# Side-chain replacements in a minibinder against PapB

The target is PapB, the major pilus subunit operon regulatory protein of Salmonella enterica.

Target sequence: MLHESKENFPEEPQGFYQQGELIPGSVDIRHFRLLMTISSVNNEKMYKALEEVLVYGKSRKEACENNAVTQSYFSVKYRNTQMVSHAVYRIMQFMLTDK

Starting sequence of the 94-residue minibinder: SEREEELEEAQEELEELQMLLYYFKNYPKARRAILRDLDENAEQLIAELEENGEKVSKRKKREVRRNARRLFESLARDMERRIAELEEMIAELQ

The site on PapB is mostly helical. It offers hydrophobic side chains, including Leu34, Ile38, Met83, Ala87, Ile91, Phe94 and Met95, alongside polar Ser40 and charged Arg79, Arg90 and Asp98.

All structures and outcomes here come from computation, not measurement. Each variant makes one replacement in the template, meaning the best binder design so far, and is compared with it.

## Asp37His

Asp37, in binder helix 2, forms a salt bridge with PapB's Arg90, hydrogen-bonds to its His86, and rests against that histidine and Phe16. Is Asp37His predicted to be the better binder?

No, it ranks far worse, and no reliable binding arrangement emerges. This template may depend on the charge pairing with Arg90.

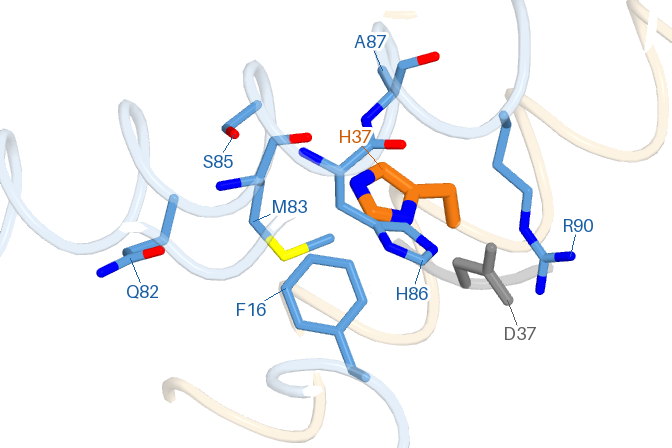
Asp37His is overlaid on the earlier pose near PapB's Phe16, His86 and Arg90, with the old side chain gray, the new one orange and target residues blue. In every panel, a dashed line is a polar contact in that particular model; some don't hold up in repeat predictions, and the text doesn't count them.

## Leu75Phe

Leu75, in helix 3, only grazes PapB's Ile38 and Ala87. How does Leu75Phe alter recognition of the target?

Predicted recognition is essentially unchanged. The ring packs against both residues and target Ile91, so added contact alone does not ensure a gain.

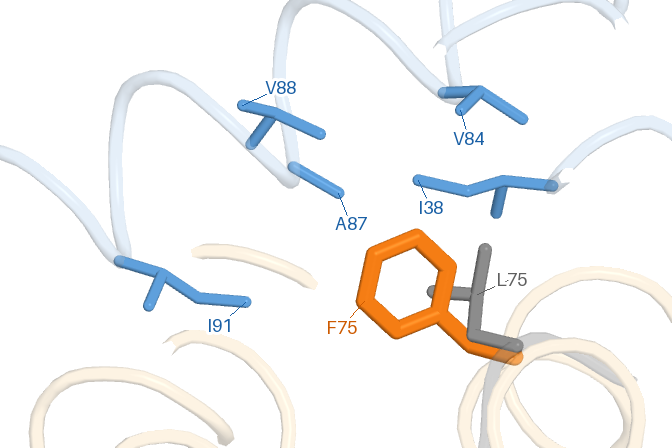
Leu75Phe is shown with PapB's Ile38, Ala87 and Ile91.

## Ala47Asp

Ala47, in helix 2, makes no lasting contact with PapB. Can Ala47Asp be regarded as beneficial?

No, it is predicted to be inconsequential. Aspartate finds no steady partner either.

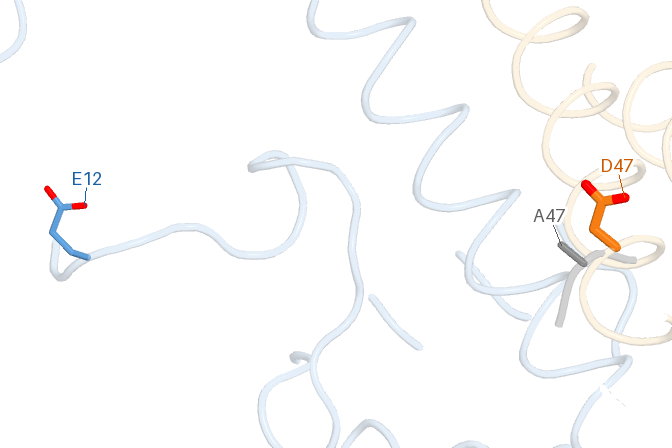
Ala47Asp is shown with PapB's Glu12.

## Tyr23Ile

Tyr23, in helix 1, lies against PapB's Met95 and hydrogen-bonds to its Asp98. Is it true that Tyr23Ile and the template are expected to bind about equally?

No, predicted binding is far worse, and the variant cannot be placed with confidence. Isoleucine lacks both ring and hydroxyl, which this template may need to secure its hold.

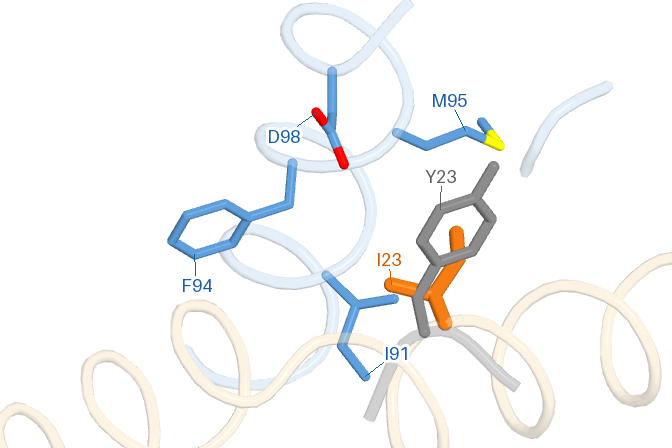
Tyr23Ile is shown with PapB's Met95 and Asp98.

## Leu45His

Leu45, in helix 2, leans on PapB's Arg79. Is Leu45His predicted to bind better?

Yes, far better, and it becomes the template. His45 also leans on Arg79, so the contacts alone do not explain the gain. A polar ring may suit this charged neighbour better than a hydrocarbon does.

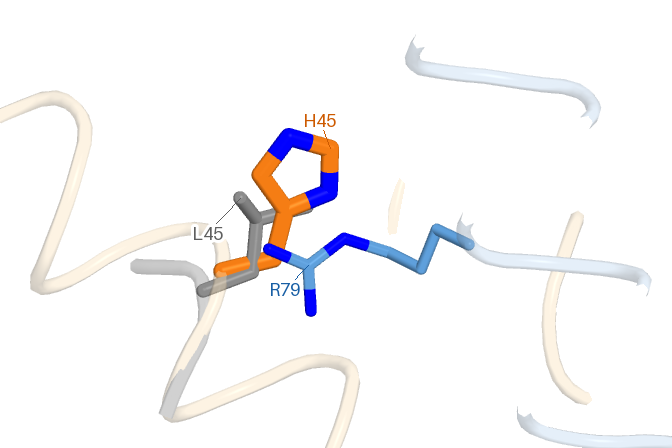
Leu45His is shown with PapB's Arg79.

## Asp37Tyr

The binder's Asp37 still hydrogen-bonds to PapB's His86 and pairs with its Arg90. What does Asp37Tyr do to recognition?

Predicted recognition worsens greatly, leaving no dependable model of the complex. Even with His45, the template apparently cannot afford to trade this carboxylate for a bulky neutral ring.

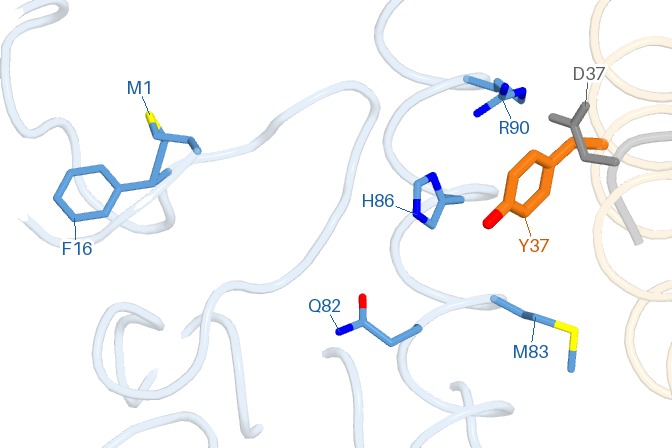
Asp37Tyr is shown with PapB's Phe16, His86 and Arg90.

## Leu38Phe

Leu38, in helix 2, touches PapB's Met83. Does Leu38Phe benefit engagement of the target?

Yes, the predicted benefit is large, and the replacement is carried forward. Phe38 spans target Met83 and Ala87, probably covering this hydrophobic patch more fully. Elsewhere, binder Glu9 gains a salt bridge to target Arg30, and binder Leu71 meets target Asn80.

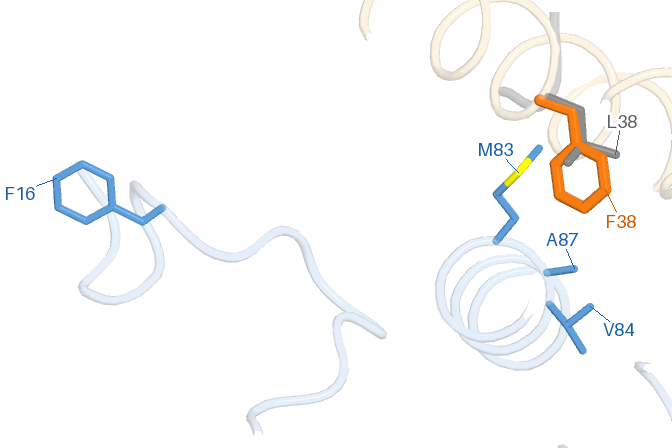
Leu38Phe is shown with PapB's Met83 and Ala87.

## Asp78Asn

Asp78, in helix 3, hydrogen-bonds to PapB's Ser40. Should Asp78Asn and the template be expected to bind about equally?

No, the variant is predicted to bind better and becomes the template. Asn78 packs against target Ile38 and hydrogen-bonds to its backbone, while binder Leu20 gains contact with target Leu34. Unlike a carboxylate, an amide can donate a hydrogen bond, and its neutrality may suit these hydrophobic surroundings.

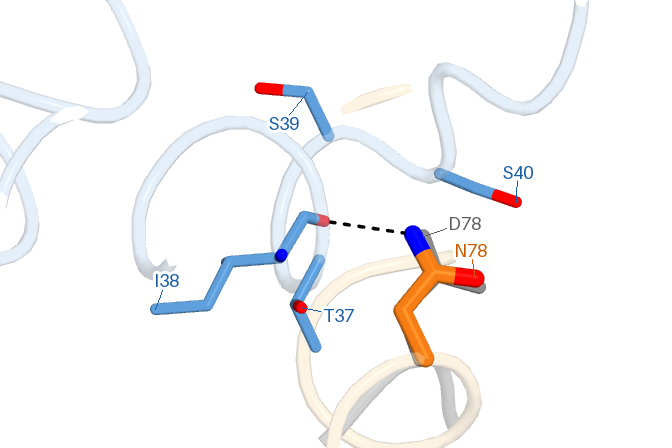
Asp78Asn is shown with PapB's Ile38 and Ser40.

## Glu9Asp

Glu9, in helix 1, has no steady target partner in this template, despite its earlier salt bridge. Is Glu9Asp predicted to be the better binder?

No, it is comparable. The shorter acid also lacks a partner, suggesting that the Arg30 pairing is incidental.

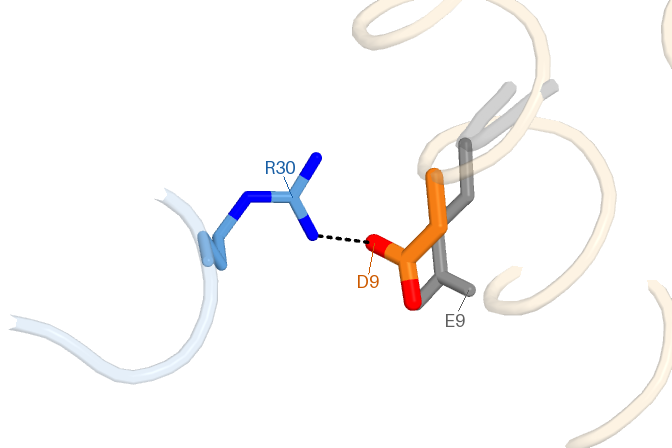
Glu9Asp is shown with PapB's Arg30.

## Met19Asp

Met19, in helix 1, packs against PapB's Met95. How does Met19Asp affect recognition?

Modelled recognition stays about the same. Aspartate only brushes Met95, so the original contact probably contributes little.

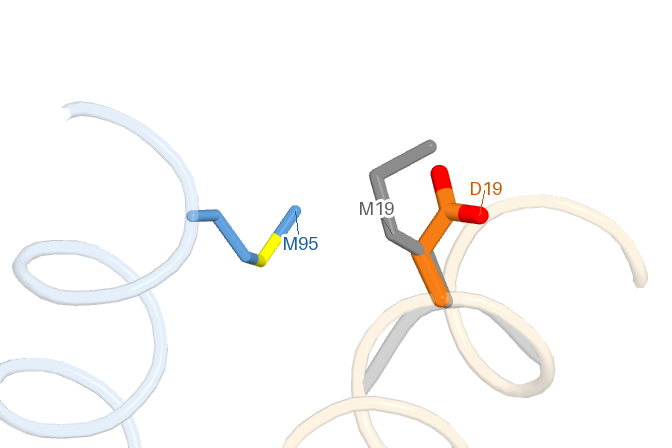
Met19Asp is shown with PapB's Met95.

## Tyr23Phe

Binder Tyr23 now rests on PapB's Met95 and Asp98 without its earlier hydrogen bond. Can Tyr23Phe be counted as a benefit?

No, it makes little predicted difference. Phenylalanine keeps only the Met95 contact, implying that the hydroxyl is dispensable here.

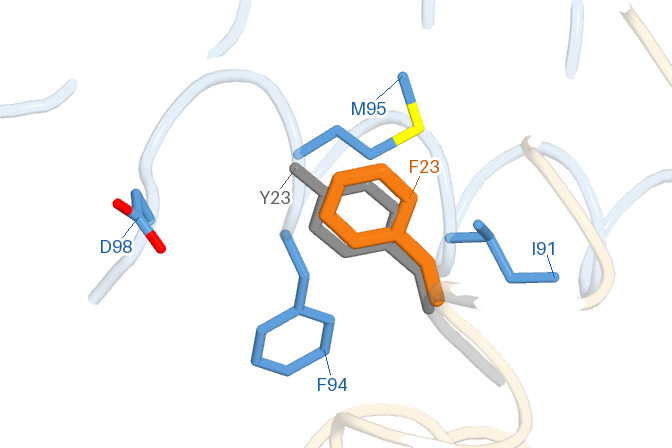
Tyr23Phe is shown with PapB's Met95 and Asp98.

## Tyr23Pro

Tyr23Pro removes the aromatic side chain that meets PapB's Met95 and Asp98. Is predicted binding about equal to the template's?

Yes, about equal. Proline touches target Ile91 and Met95, while binder Leu20 and Asp37 pick up target Val88 and His86, respectively. Proline usually strains a helix, so this tolerance deserves caution.

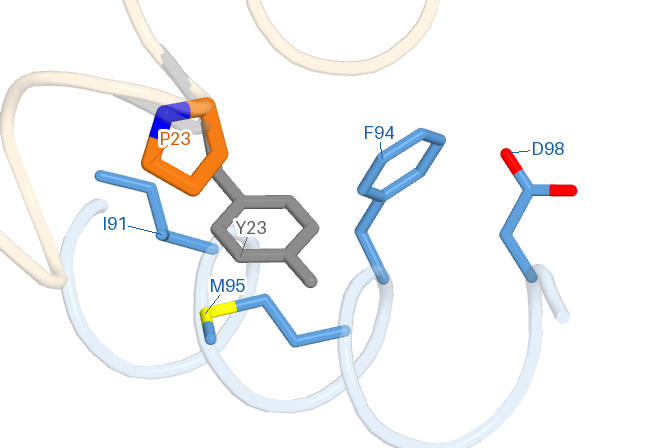
Tyr23Pro is shown with PapB's Ile91 and Met95.

## Ala33Phe

Ala33, in helix 2, sits against PapB's Arg90. Is Ala33Phe predicted to bind better?

No, the two are comparable. The ring keeps Arg90 and adds target Phe94, and the contacts leave the lack of gain unexplained.

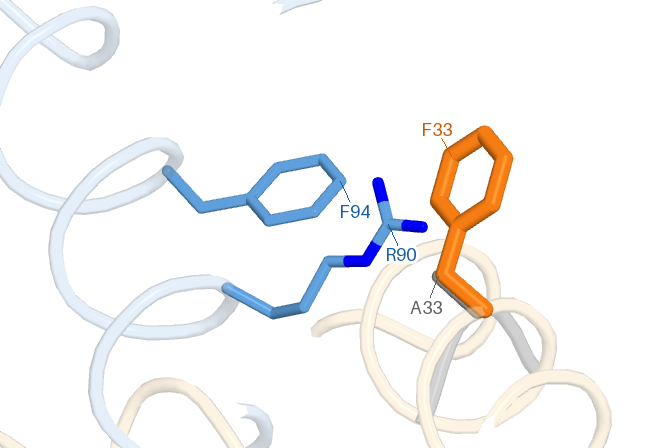
Ala33Phe is shown with PapB's Arg90 and Phe94.

## Glu16Ala

Glu16, in helix 1, lies against PapB's Leu34. How does Glu16Ala change recognition?

Computed recognition holds steady. Both position 16 and binder Leu20 lose contact with Leu34, which suggests that these contacts are secondary.

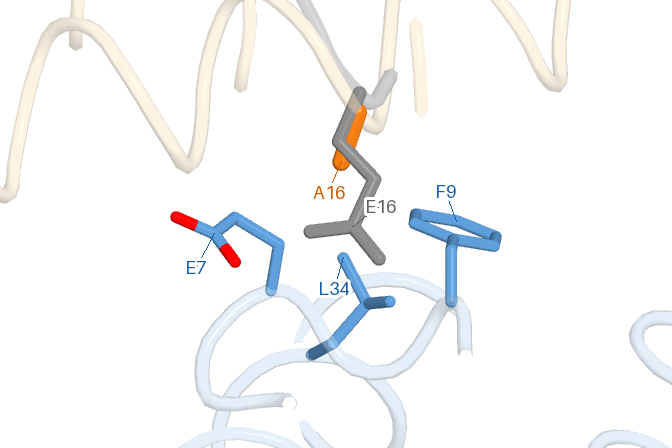
Glu16Ala is shown with PapB's Glu7, Phe9 and Leu34.

## Asp37Gln

In this template, Asp37's only target contact is the salt bridge to Arg90. Is Asp37Gln beneficial for engagement?

No, it is predicted to be inconsequential. Glutamine gives up the bridge and settles against PapB's His86, so the charge no longer appears necessary.

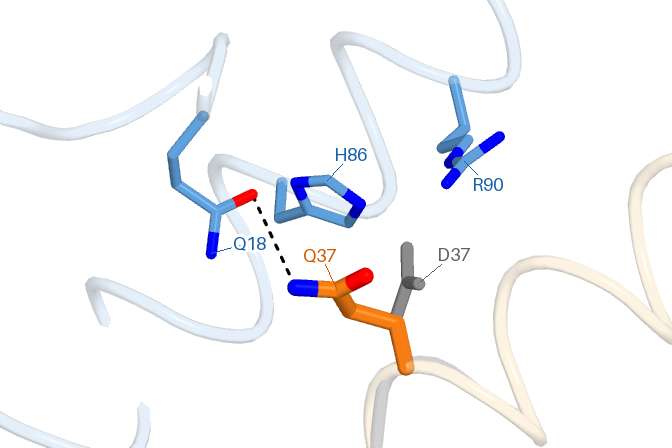
Asp37Gln is shown with PapB's Gln18, His86 and Arg90.

## Tyr23Ile again

Tyr23Ile again removes the tyrosine beside PapB's Met95 and Asp98, now in a binder carrying Phe38, His45 and Asn78. Are variant and template expected to bind about equally?

Yes, they are. Isoleucine packs against target Ile91 and Met95. The replacement that is so costly in the starting design is tolerated here, plausibly because the rest of the interface provides more support.

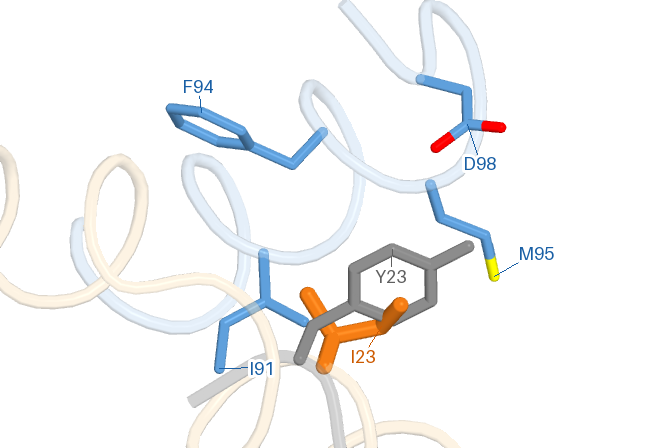
Tyr23Ile is shown with PapB's Ile91, Met95 and Asp98.

## Asp37His again

Asp37His removes the current template's acidic partner for PapB's Arg90. Is this variant predicted to be the better binder?

No, it is comparable. Histidine rests against target Tyr17 and His86. Set beside its heavy cost in the starting design, this again suggests that the retained replacements reduce reliance on the salt bridge.

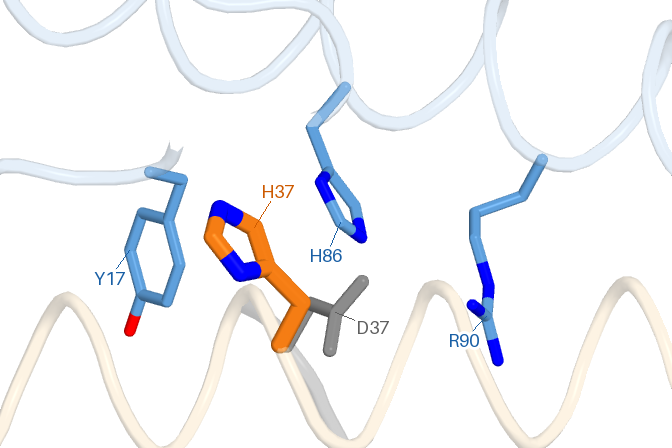
Asp37His is shown with PapB's Tyr17, His86 and Arg90.

## Tyr23Val

Tyr23Val puts a small, branched side chain where tyrosine meets PapB's Met95 and Asp98. What happens to recognition?

It is predicted to stay much the same. Valine touches target Ile91, Phe94 and Met95. Binder Tyr27 shifts its packing from Asp98 to Phe94, which binder Lys29 releases, so local rearrangement may absorb the change.

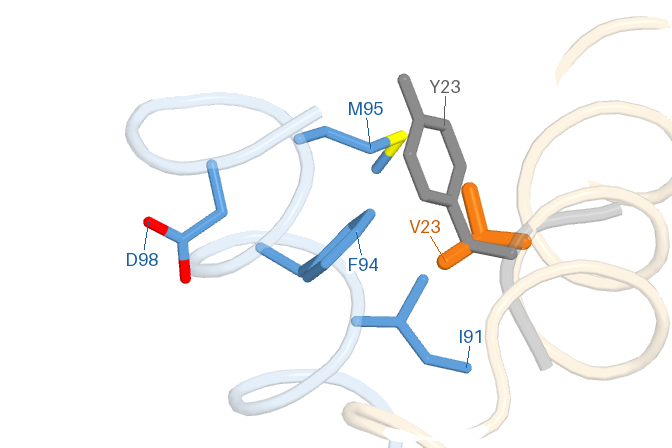
Tyr23Val is shown with PapB's Ile91, Phe94 and Met95.

## Ile34Val

Ile34, in helix 2, nestles against PapB's Ala87, Arg90 and Ile91. Is it true that Ile34Val roughly matches the template in predicted binding?

Yes, it is. Valine, one carbon smaller, loses Ile91 but keeps the other two contacts, which apparently suffice.

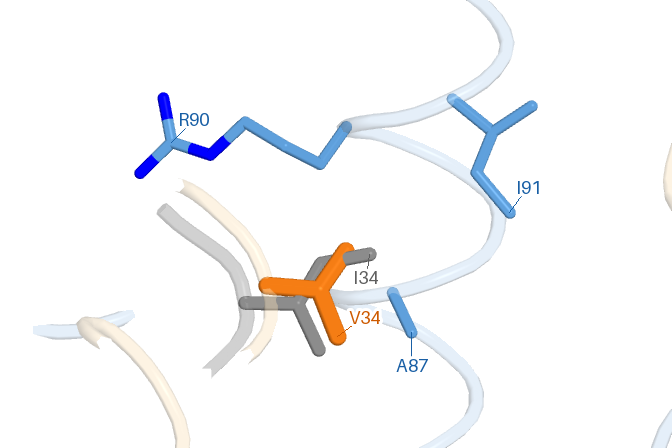
Ile34Val is shown with PapB's Ala87, Arg90 and Ile91.

## What PapB wants from a binder

The best design combines Leu38Phe, Leu45His and Asp78Asn. It is predicted to bind far better than the starting design, with a confidently modelled interface.

Final sequence: SEREEELEEAQEELEELQMLLYYFKNYPKARRAILRDFDENAEQHIAELEENGEKVSKRKKREVRRNARRLFESLARNMERRIAELEEMIAELQ

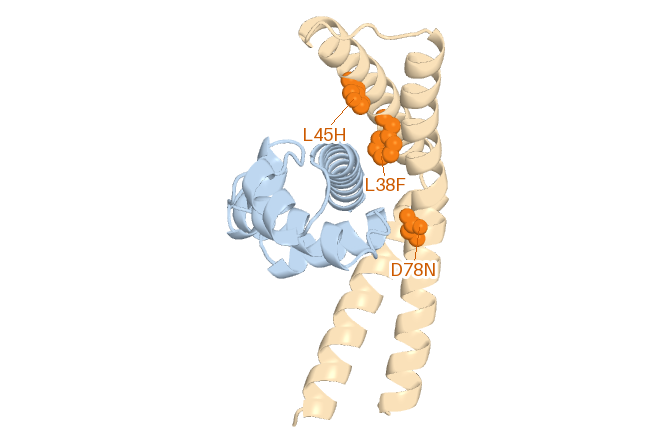
The final complex shows PapB in pale blue and the binder in pale orange, with Phe38, His45 and Asn78 as orange spheres.

The predictions favor an aromatic ring at binder position 38, over PapB's Met83 and Ala87, and a neutral amide at 78, beside the backbone of its Ile38. At 45 they favor histidine, which in the final model hydrogen-bonds to target Arg79 while binder Glu48 forms a salt bridge with the same arginine. Binder Leu20, Phe24 and Ile34 supply hydrophobic cover for target Ile91.

Until positions 38, 45 and 78 provide that support, the predictions favor keeping Tyr23 and Asp37, and avoiding isoleucine at 23 or bulky rings at 37. With all three in place, both positions accept several alternatives, though none improves the design. Larger rings at 33 or 75 add contacts without predicted benefit, so extra bulk helps only in particular places, and each replacement has to be judged within the design that carries it.